# Mutating a minibinder against a bacterial DUF1232 domain-containing protein

The binder covers a mostly helical surface of a bacterial DUF1232 domain-containing protein, where leucine, isoleucine, valine, alanine and glycine form a nonpolar strip among charged and polar side chains.

Target sequence: MSDLKIFHLGKRDKLRYLKLIEKINPKHKDEIVLVLGEKIQDILKEENITSIEIELINEMARFVKIFESFKNLPENIVKKILFAMSYFIDNEDEIPDIVPKYGYLDDIVVVRWIVTEINKELPEIGVA

Starting binder, 74 residues with two helices: GESEKEIVRRAIRRARNILRAFLKAARWAIKKMRKNGSEDEEKRREIVRQIVGIAFEFLIELMDIIKQLLRRRQ

A model of the two together, with the target as the first chain:
């Protein structure tokens, strides 16, 4: 069992991310989902797709299903989902990863945190 | 006989190809909406959302199959 919980989402990071979430314009939802699809297609081209990447793709697709299934989501929930999607979209080339099997470790931590926040407010959705 | 690794690889390729086709259709529909004016834009956006939703539903199913196959290490 690895002790590599090195990416730790501290209180300062969470506060910073919450401020970014508040600034998200939910009118960009449709475009973000299309860009998300393009990002997923790029990952699926990889020769050695990892189980972490499979899990992240599955989580992202379930977020899209939630948008389709619940047309009246509270705006703050929509913004949290859009933040998780944008974080996943932005991950690949802006920060070069040296070890491919660890390339999405911070993404899974952020996504899990967002799921926890959503479940606190609306447990009936069950994002993950 | 085809191994589980080959099955996984084929499922990934199928997911990629289906997603590509649906995303192309969605972007083409967006271009046509802008060219024809804005009075039906919300209706066209809803159609695009449905196209994308079908693609992602299929993606969920394929990812679930891959996860199941990876769980069967035996």
């Amino acid at each position: 069992m690895s002790d590599l919980k090195i990416f730790h989402l501290g209180k300062r990071d969470k506060l910073r991310y919450l401020k970014l979430i508040e600034k998200i314009n939910p009118k960009h939802k449709d475009e973000i989902v299309l860009v998300l699809g393009e990002k997923i297609q790029d990952i699926l081209k990889e020769e050695n797709i990892t189980s972490i990447e499979i899990e992240l793709i599955n989580e992202m697709a379930r977020f899209v299903k939630i948008f389709e299934s619940f047309k009246n989501l509270p705006e703050n929930i929509v913004k949290k989902i859009l933040f998780a999607m944008s974080y996943f979209i932005d991950n690949e080339d802006e920060i070069p990863d040296i070890v491919p099997k660890y390339g999405y470790l911070d993404d899974i931590v952020v996504v899990r945190w967002i799921v926890t926040e959503i479940n606190k407010e609306l447990p009936e959705i069950g994002v993950a | 006989g085809e191994s589980e690794k080959e099955i996984v690889r084929r499922a990934i390729r199928r997911a990629r190809n289906i997603l590509r086709a649906f995303l192309k259709a969605a972007r083409w529909a967006i271009k046509k909406m802008r060219k024809n004016g804005s009075e039906d834009e919300e209706k066209r956006r809803e159609i695009v959302r449905q196209i994308v939703g079908i693609a992602f539903e299929f993606l969920i199913e394929l990812m679930d199959i891959i996860k199941q196959l990876l769980r069967r290490r035996q």

All structures here are modeled, so every effect on binding is a prediction rather than a measurement. Mutations are made in the binder, and each mutant is compared with its parent, the best design so far. Residues belong to the binder unless identified as the target's.

## Arg49Tyr, Val52Leu, Gly53Arg and Lys67Gln

What do these four helix 2 mutations do?

Result: They are predicted to diminish binding. Leu52 packs against target Val33 and Leu34, and Arg53 pairs with target Glu68. However, positions 49 and 67 lose salt bridges to target Asp30 and Glu55, which may outweigh the gains.

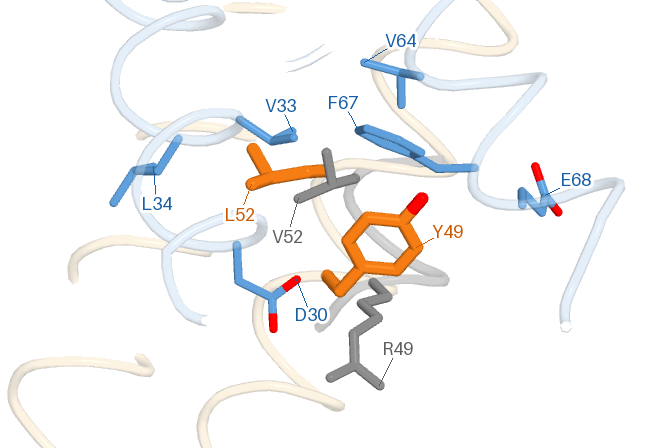
Arg49Tyr and Val52Leu are shown near target Asp30, Val33 and Leu34, with old side chains gray, new ones orange and target residues blue. Throughout, dashed lines are the polar contacts of just the one model drawn; only those that persist from model to model count as bonds in the text.

## Leu23Val and Leu59Val

What if a leucine on each helix becomes valine?

Result: The mutant underperforms in silico. Val23 still meets target Gly37 and Glu38, but Val59 loses target Ile40 and Ile57, keeping only Ala61. Valine's shorter reach and lower helix propensity may both contribute.

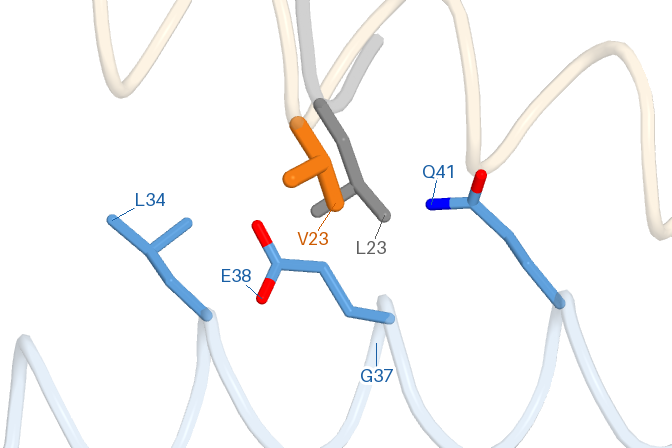
Leu23Val appears beside target Gly37 and Glu38.

## Arg16Lys, Arg20Tyr, Arg49Gln and Ile66Tyr

How does replacing three arginines and an isoleucine affect binding?

Result: It is expected to hurt badly, and the mutant cannot be placed reliably. In the parent, Arg16 hydrogen-bonds to the backbone of target Leu44 and Arg49 pairs with target Asp30, so lost polar anchors are one possible cause.

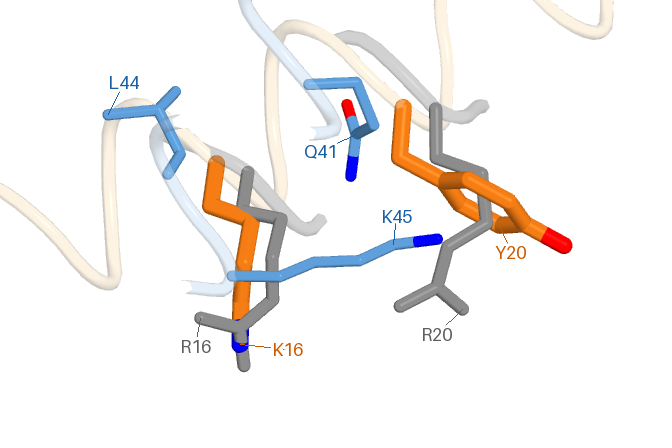
Arg16Lys and Arg20Tyr are drawn with target Gln41, Leu44 and Lys45.

## Leu23Glu, Glu57Met, Leu59Ala and Ile60Val

What follows from altering the middle of both helices?

Result: Predicted binding diminishes sharply, leaving no dependable bound structure. Judging from the parent, Glu23 would bring negative charge near target Glu38, Met57 would forfeit a salt bridge to target Lys65, and the smaller residues would cover less surface around target Ala61.

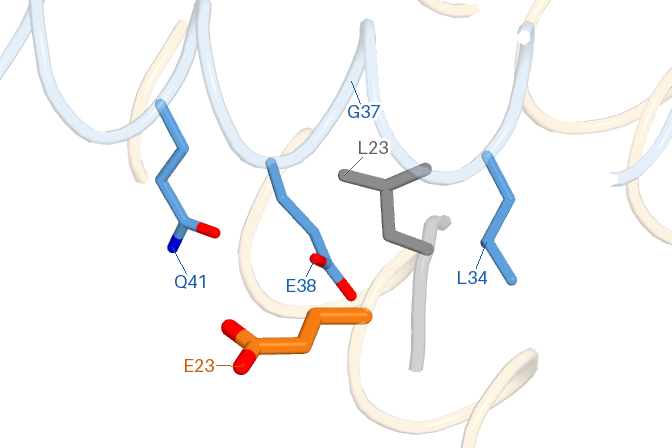
Leu23Glu is shown with target Gly37, Glu38 and Gln41.

## Ile12Arg and Phe56His

What happens when one residue on each helix becomes more polar?

Result: This mutant greatly underperforms in silico, and its placement is uncertain. The parent's Ile12 touches target Leu44 and Ile49, while Phe56 lies among target Leu36, Ile40 and Val64. These nonpolar surroundings probably compensate polar groups poorly for leaving water.

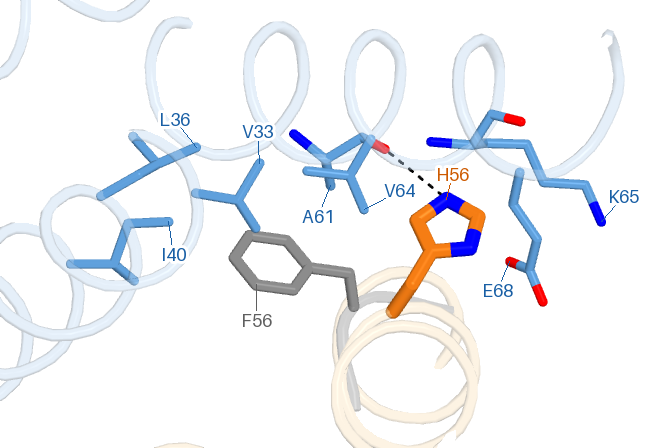
Phe56His appears among target Leu36, Ile40, Ala61 and Val64.

## Leu19Met and Val52Ile

How do two conservative swaps, one per helix, fare?

Result: They are predicted to boost binding, and the mutant becomes the parent. Met19 keeps target Gly37 but loses Ile40 and Gln41, Ile52 adds a glancing contact with target Val64, and Ala15 gains target Leu44. These mixed changes do not clearly explain the gain.

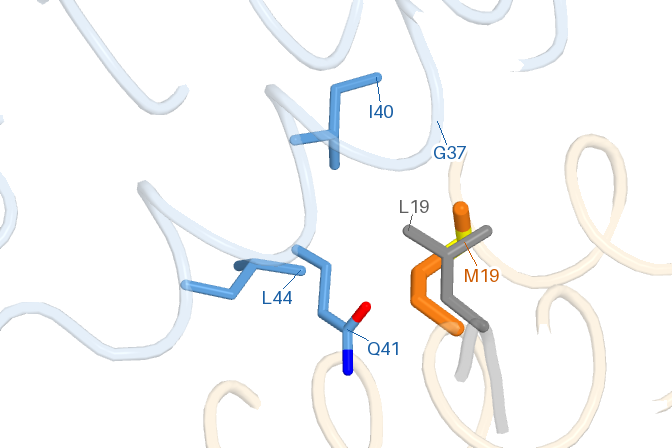
Leu19Met is drawn with target Gly37, Ile40, Gln41 and Leu44.

## Leu23Asn and Glu57Asp

What comes of an amide on helix 1 and a shorter acid on helix 2?

Result: The pair is expected to hurt. Asn23 hydrogen-bonds to the target's Gly37 backbone and Gln41, but that may not repay the loss of leucine's packing. Asp57 keeps the salt bridge to target Lys65 while approaching the like-charged target Glu68.

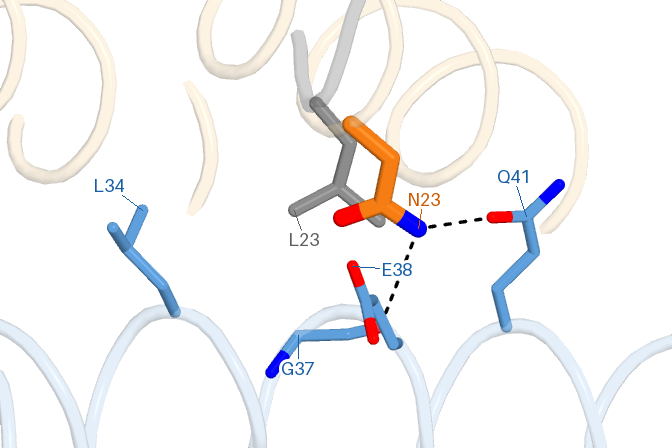
Leu23Asn appears with target Gly37, Glu38 and Gln41.

## Arg20His, Leu23Ala, Glu57Asp and Leu59Val

What if two side chains on each helix are shortened?

Result: A large loss of binding is predicted, with no trustworthy pose. The parent's Arg20 and Leu23 both rest on target Gln41, and Leu59 on target Ile40 and Ile57. Shortening them together may loosen both helices.

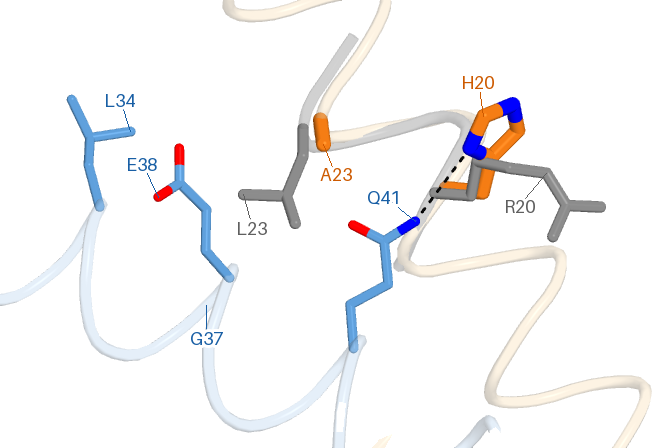
Leu23Ala and Arg20His are shown near target Gly37, Glu38 and Gln41.

## Phe56Ala and Met63Leu

How does helix 2 respond to these nonpolar replacements?

Result: The mutant underperforms by a wide margin in silico. Ala56 retains target Ala61 and Val64 but loses the ring's contacts with target Leu36 and Ile40. Leu63 keeps methionine's partners, yet Leu59 separates from target Ile57. Either mutation could be responsible.

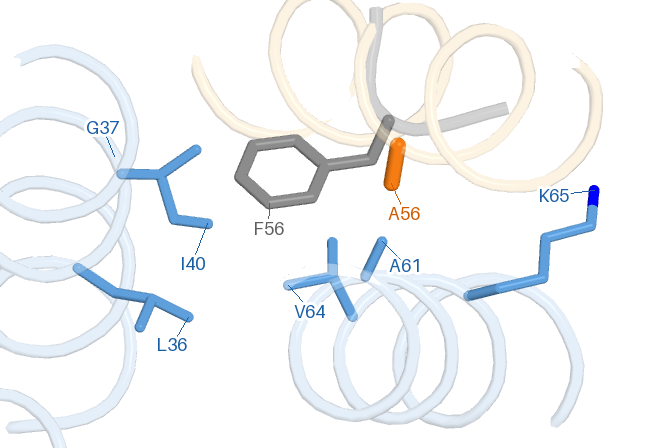
Phe56Ala is drawn among target Leu36, Ile40, Ala61 and Val64.

## Met19Ser, Ala26Met, Met63Gln and Leu70Arg

What is the effect of three polar residues and a new methionine?

Result: They are expected to hurt severely, and no reliable complex emerges. Met63 in the parent lies against target Ile54, Ile57 and Asn58, a largely nonpolar patch that may suit glutamine poorly. Ser19 would also offer less bulk over target Gly37.

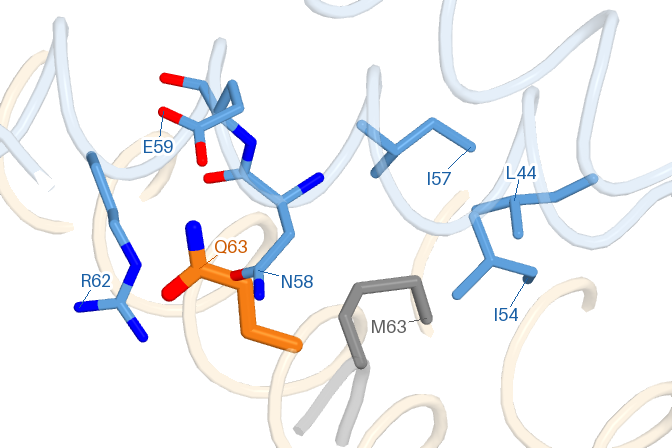
Met63Gln is laid onto the parent's pose near target Ile54, Ile57 and Asn58.

## Met63Phe and Asp64His

What do two neighboring rings on helix 2 do?

Result: They are predicted to diminish binding greatly. His64 loses aspartate's hydrogen bond to target Asn58 and salt bridge to target Arg62. Phe63 reaches target Leu44, but Leu59 loses target Ile40 and Ile57, suggesting that the added bulk disturbs nearby packing.

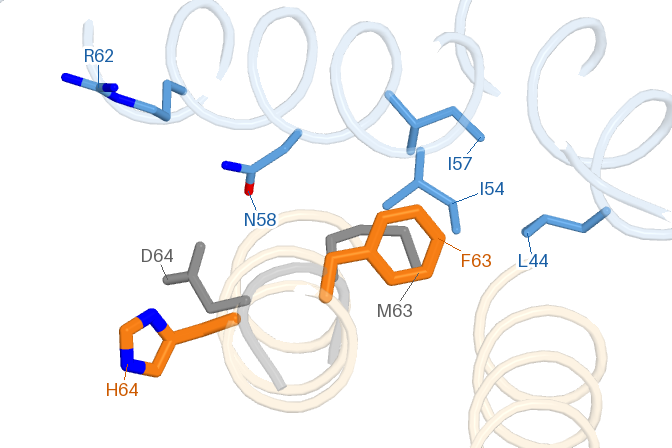
Met63Phe and Asp64His appear with target Leu44, Ile57, Asn58 and Arg62.

## Arg45Glu and Arg49Glu

What if two charges early in helix 2 are reversed?

Result: The reversal is expected to hurt. Both arginines pair with target Asp30 in the parent. Glu45 now sits near that acid and Glu49 near target Glu68, so lost attraction and added repulsion probably outweigh Glu49's new bridge to target Lys71.

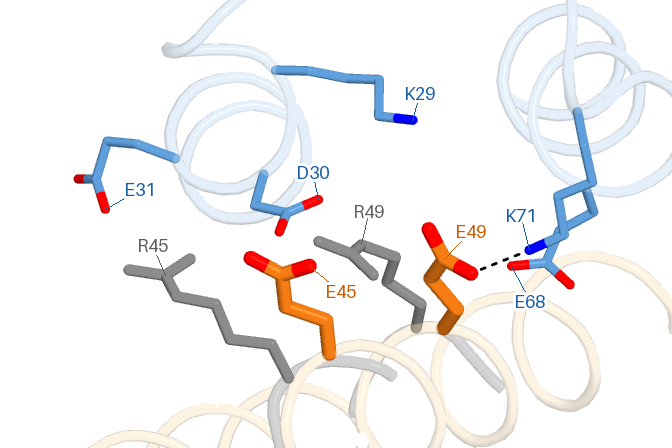
Arg49Glu and Arg45Glu are shown with target Asp30, Glu68 and Lys71.

## Arg45His and Ile66Met

How do mutations toward opposite ends of helix 2 combine?

Result: The mutant falls far below its parent in silico. Met66 preserves the contact with target Ile54, but His45 only grazes target Asp30, and Arg49 also stops pairing with it. Losing both salt bridges may contribute.

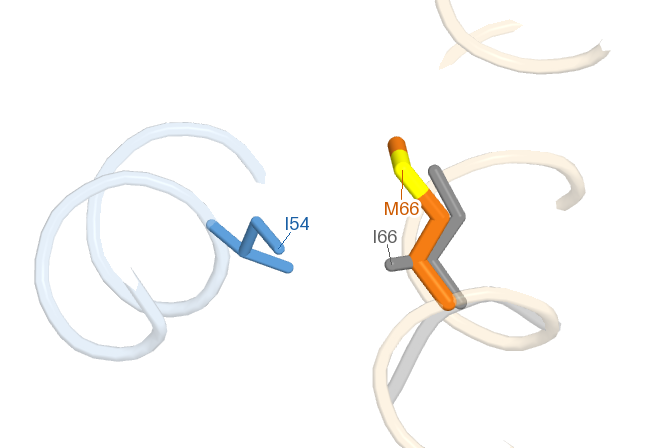
Ile66Met is drawn beside target Ile54.

## Leu23Asn and Val48Gln

What happens with a new amide on each helix?

Result: Binding is predicted to diminish. Asn23 again trades packing for hydrogen bonds at target Gly37 and Gln41, while position 48 makes no lasting target contact before or after. This points toward a preference for leucine at 23, though Gln48 could act indirectly.

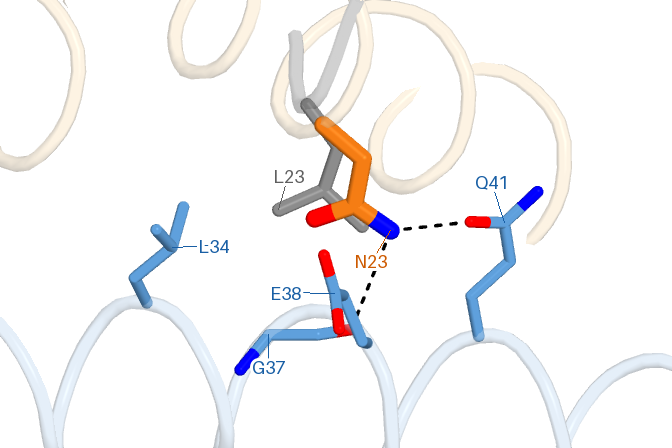
Leu23Asn is shown near target Leu34, Gly37, Glu38 and Gln41.

## Ala26Met, Ile30Arg, Glu57Asp and Lys67Gln

How do two longer side chains on helix 1 and two shorter ones on helix 2 fare?

Result: Together they are expected to help, and all four carry forward. Met26 and Arg30 pack against target Leu34, which their predecessors only brush. Gln67 adds a hydrogen bond to target Asn58, and Asp57 keeps the bridge to target Lys65. The added contacts plausibly offset Arg49's lost bridge to target Asp30.

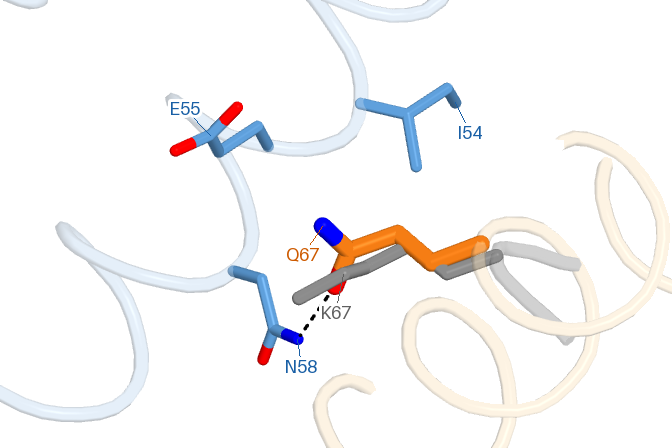
Lys67Gln appears with target Ile54, Glu55 and Asn58.

## Met26Leu, Arg30Tyr, Ile60Leu and Met63Phe

What if each helix receives a leucine and an aromatic residue?

Result: The mutant underperforms heavily in silico, with its binding mode unresolved. All four original residues pack against the target, at its Leu34 or along the helix bearing its Ile54 and Ala61. The new shapes may fit poorly, but none can be singled out.

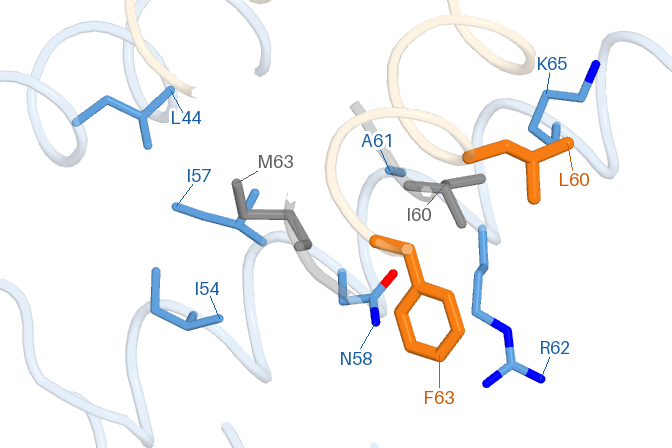
Ile60Leu and Met63Phe are laid onto the parent's pose near target Ile54, Ile57, Ala61 and Arg62.

## Phe56Ala and Phe58Lys

What follows from replacing both phenylalanines of helix 2?

Result: This is predicted to boost binding, giving a new parent. Ala56 touches target Val64 and Lys65 but loses Ala61, and position 58 still has no steady target partner. Phe22 gains target Val33, and Met26 gains target Asp30 and Val33, so helix 1 may settle closer. The contrast with the earlier Phe56Ala mutant could reflect the different parent or the accompanying mutation.

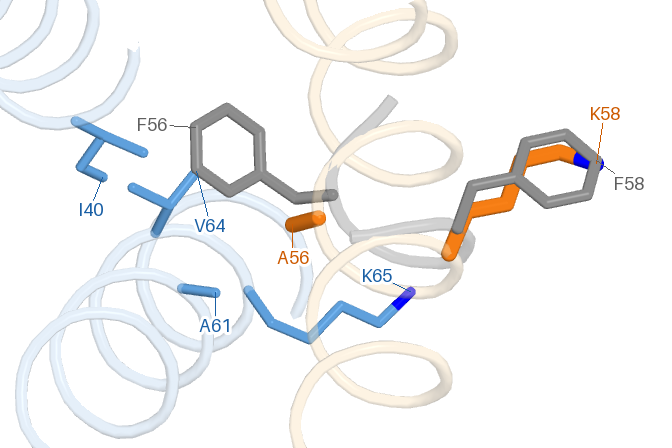
Phe56Ala and Phe58Lys are drawn with target Ala61, Val64 and Lys65.

## Glu6Arg and Met63Leu

What does a charge reversal on helix 1 do alongside a leucine on helix 2?

Result: The combination is expected to hurt. Position 6 has no persistent target contact either way. Leu63 keeps target Ile54, Ile57 and Asn58, but Leu59 again loses target Ile57, hinting that flexible methionine accommodates its neighbor better.

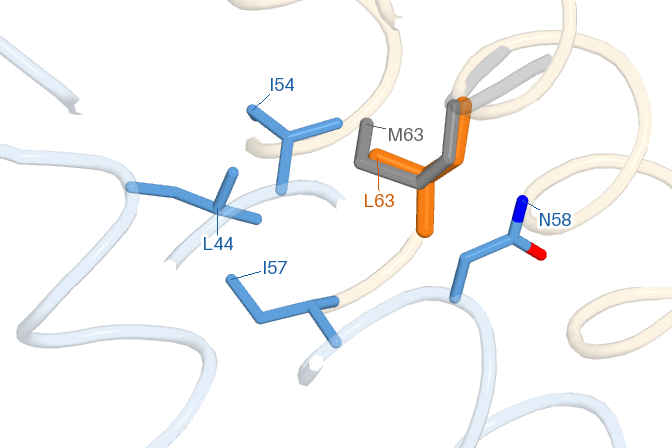
Met63Leu appears beside target Ile54, Ile57 and Asn58.

## Met26Phe, Arg27Pro, Arg30Leu and Ile66Lys

What comes of three mutations late in helix 1 and one in helix 2?

Result: Predicted binding diminishes steeply, and the mutant has no credible placement. Proline would remove Arg27's salt bridge to target Glu38 and probably distort the helix, while Lys66 would put a charge beside target Ile54.

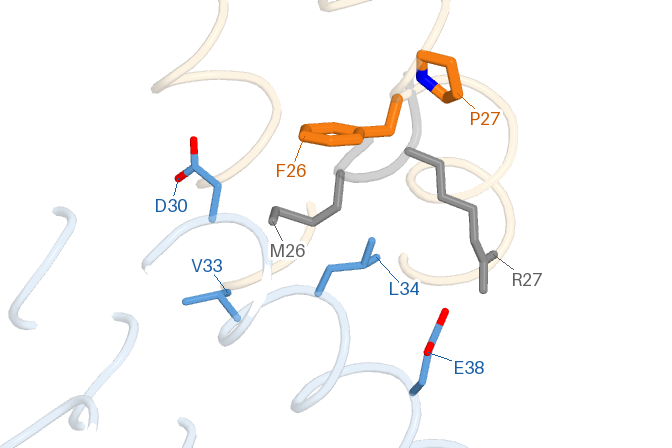
Met26Phe and Arg27Pro are laid onto the parent's pose near target Val33, Leu34 and Glu38.

## The final design

The best design is the Phe56Ala and Phe58Lys mutant, which inherits Leu19Met, Ala26Met, Ile30Arg, Val52Ile, Glu57Asp and Lys67Gln. It far outperforms the starting binder in silico.

Final sequence: GESEKEIVRRAIRRARNIMRAFLKAMRWARKKMRKNGSEDEEKRREIVRQIIGIAADKLIELMDIIQQLLRRRQ

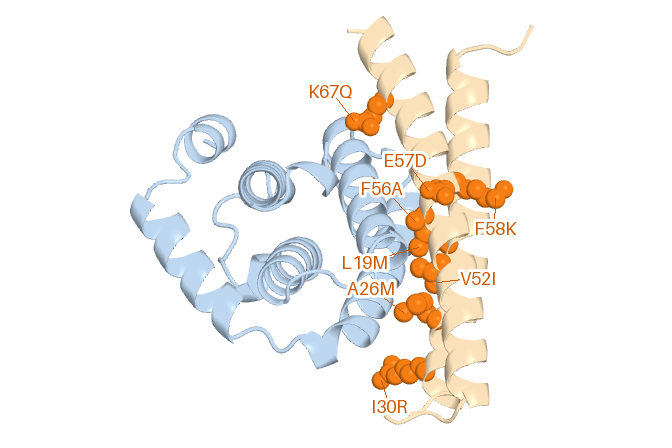
The final complex shows the target in pale blue and the binder in pale orange, with side chains that differ from the start as orange spheres.

## What does this target want from a binder?

Every mutant combines mutations, so preferences at single positions are inferences. On helix 1, the predictions favor sizable nonpolar side chains: Met19, Phe22 and Leu23 around target Gly37, and Met26 over target Val33 and Leu34. On helix 2, they favor Leu59, Ile60, Met63 and Ile66 along target Ile54, Ile57 and Ala61. Position 56 can be as small as alanine in the final design's setting.

Around this core, they favor complementary polar groups: Arg16 with the backbone of target Leu44, Arg27 with target Glu38, Asp57 with target Lys65, Asp64 with target Arg62, and Gln67 with target Asn58.

They disfavor smaller or polar residues at 23, shorter ones at 59, leucine, phenylalanine or glutamine at 63, acids at 45 and 49, and proline within helix 1. New hydrogen bonds or salt bridges do not ensure better predicted binding when existing contacts are given up to make them.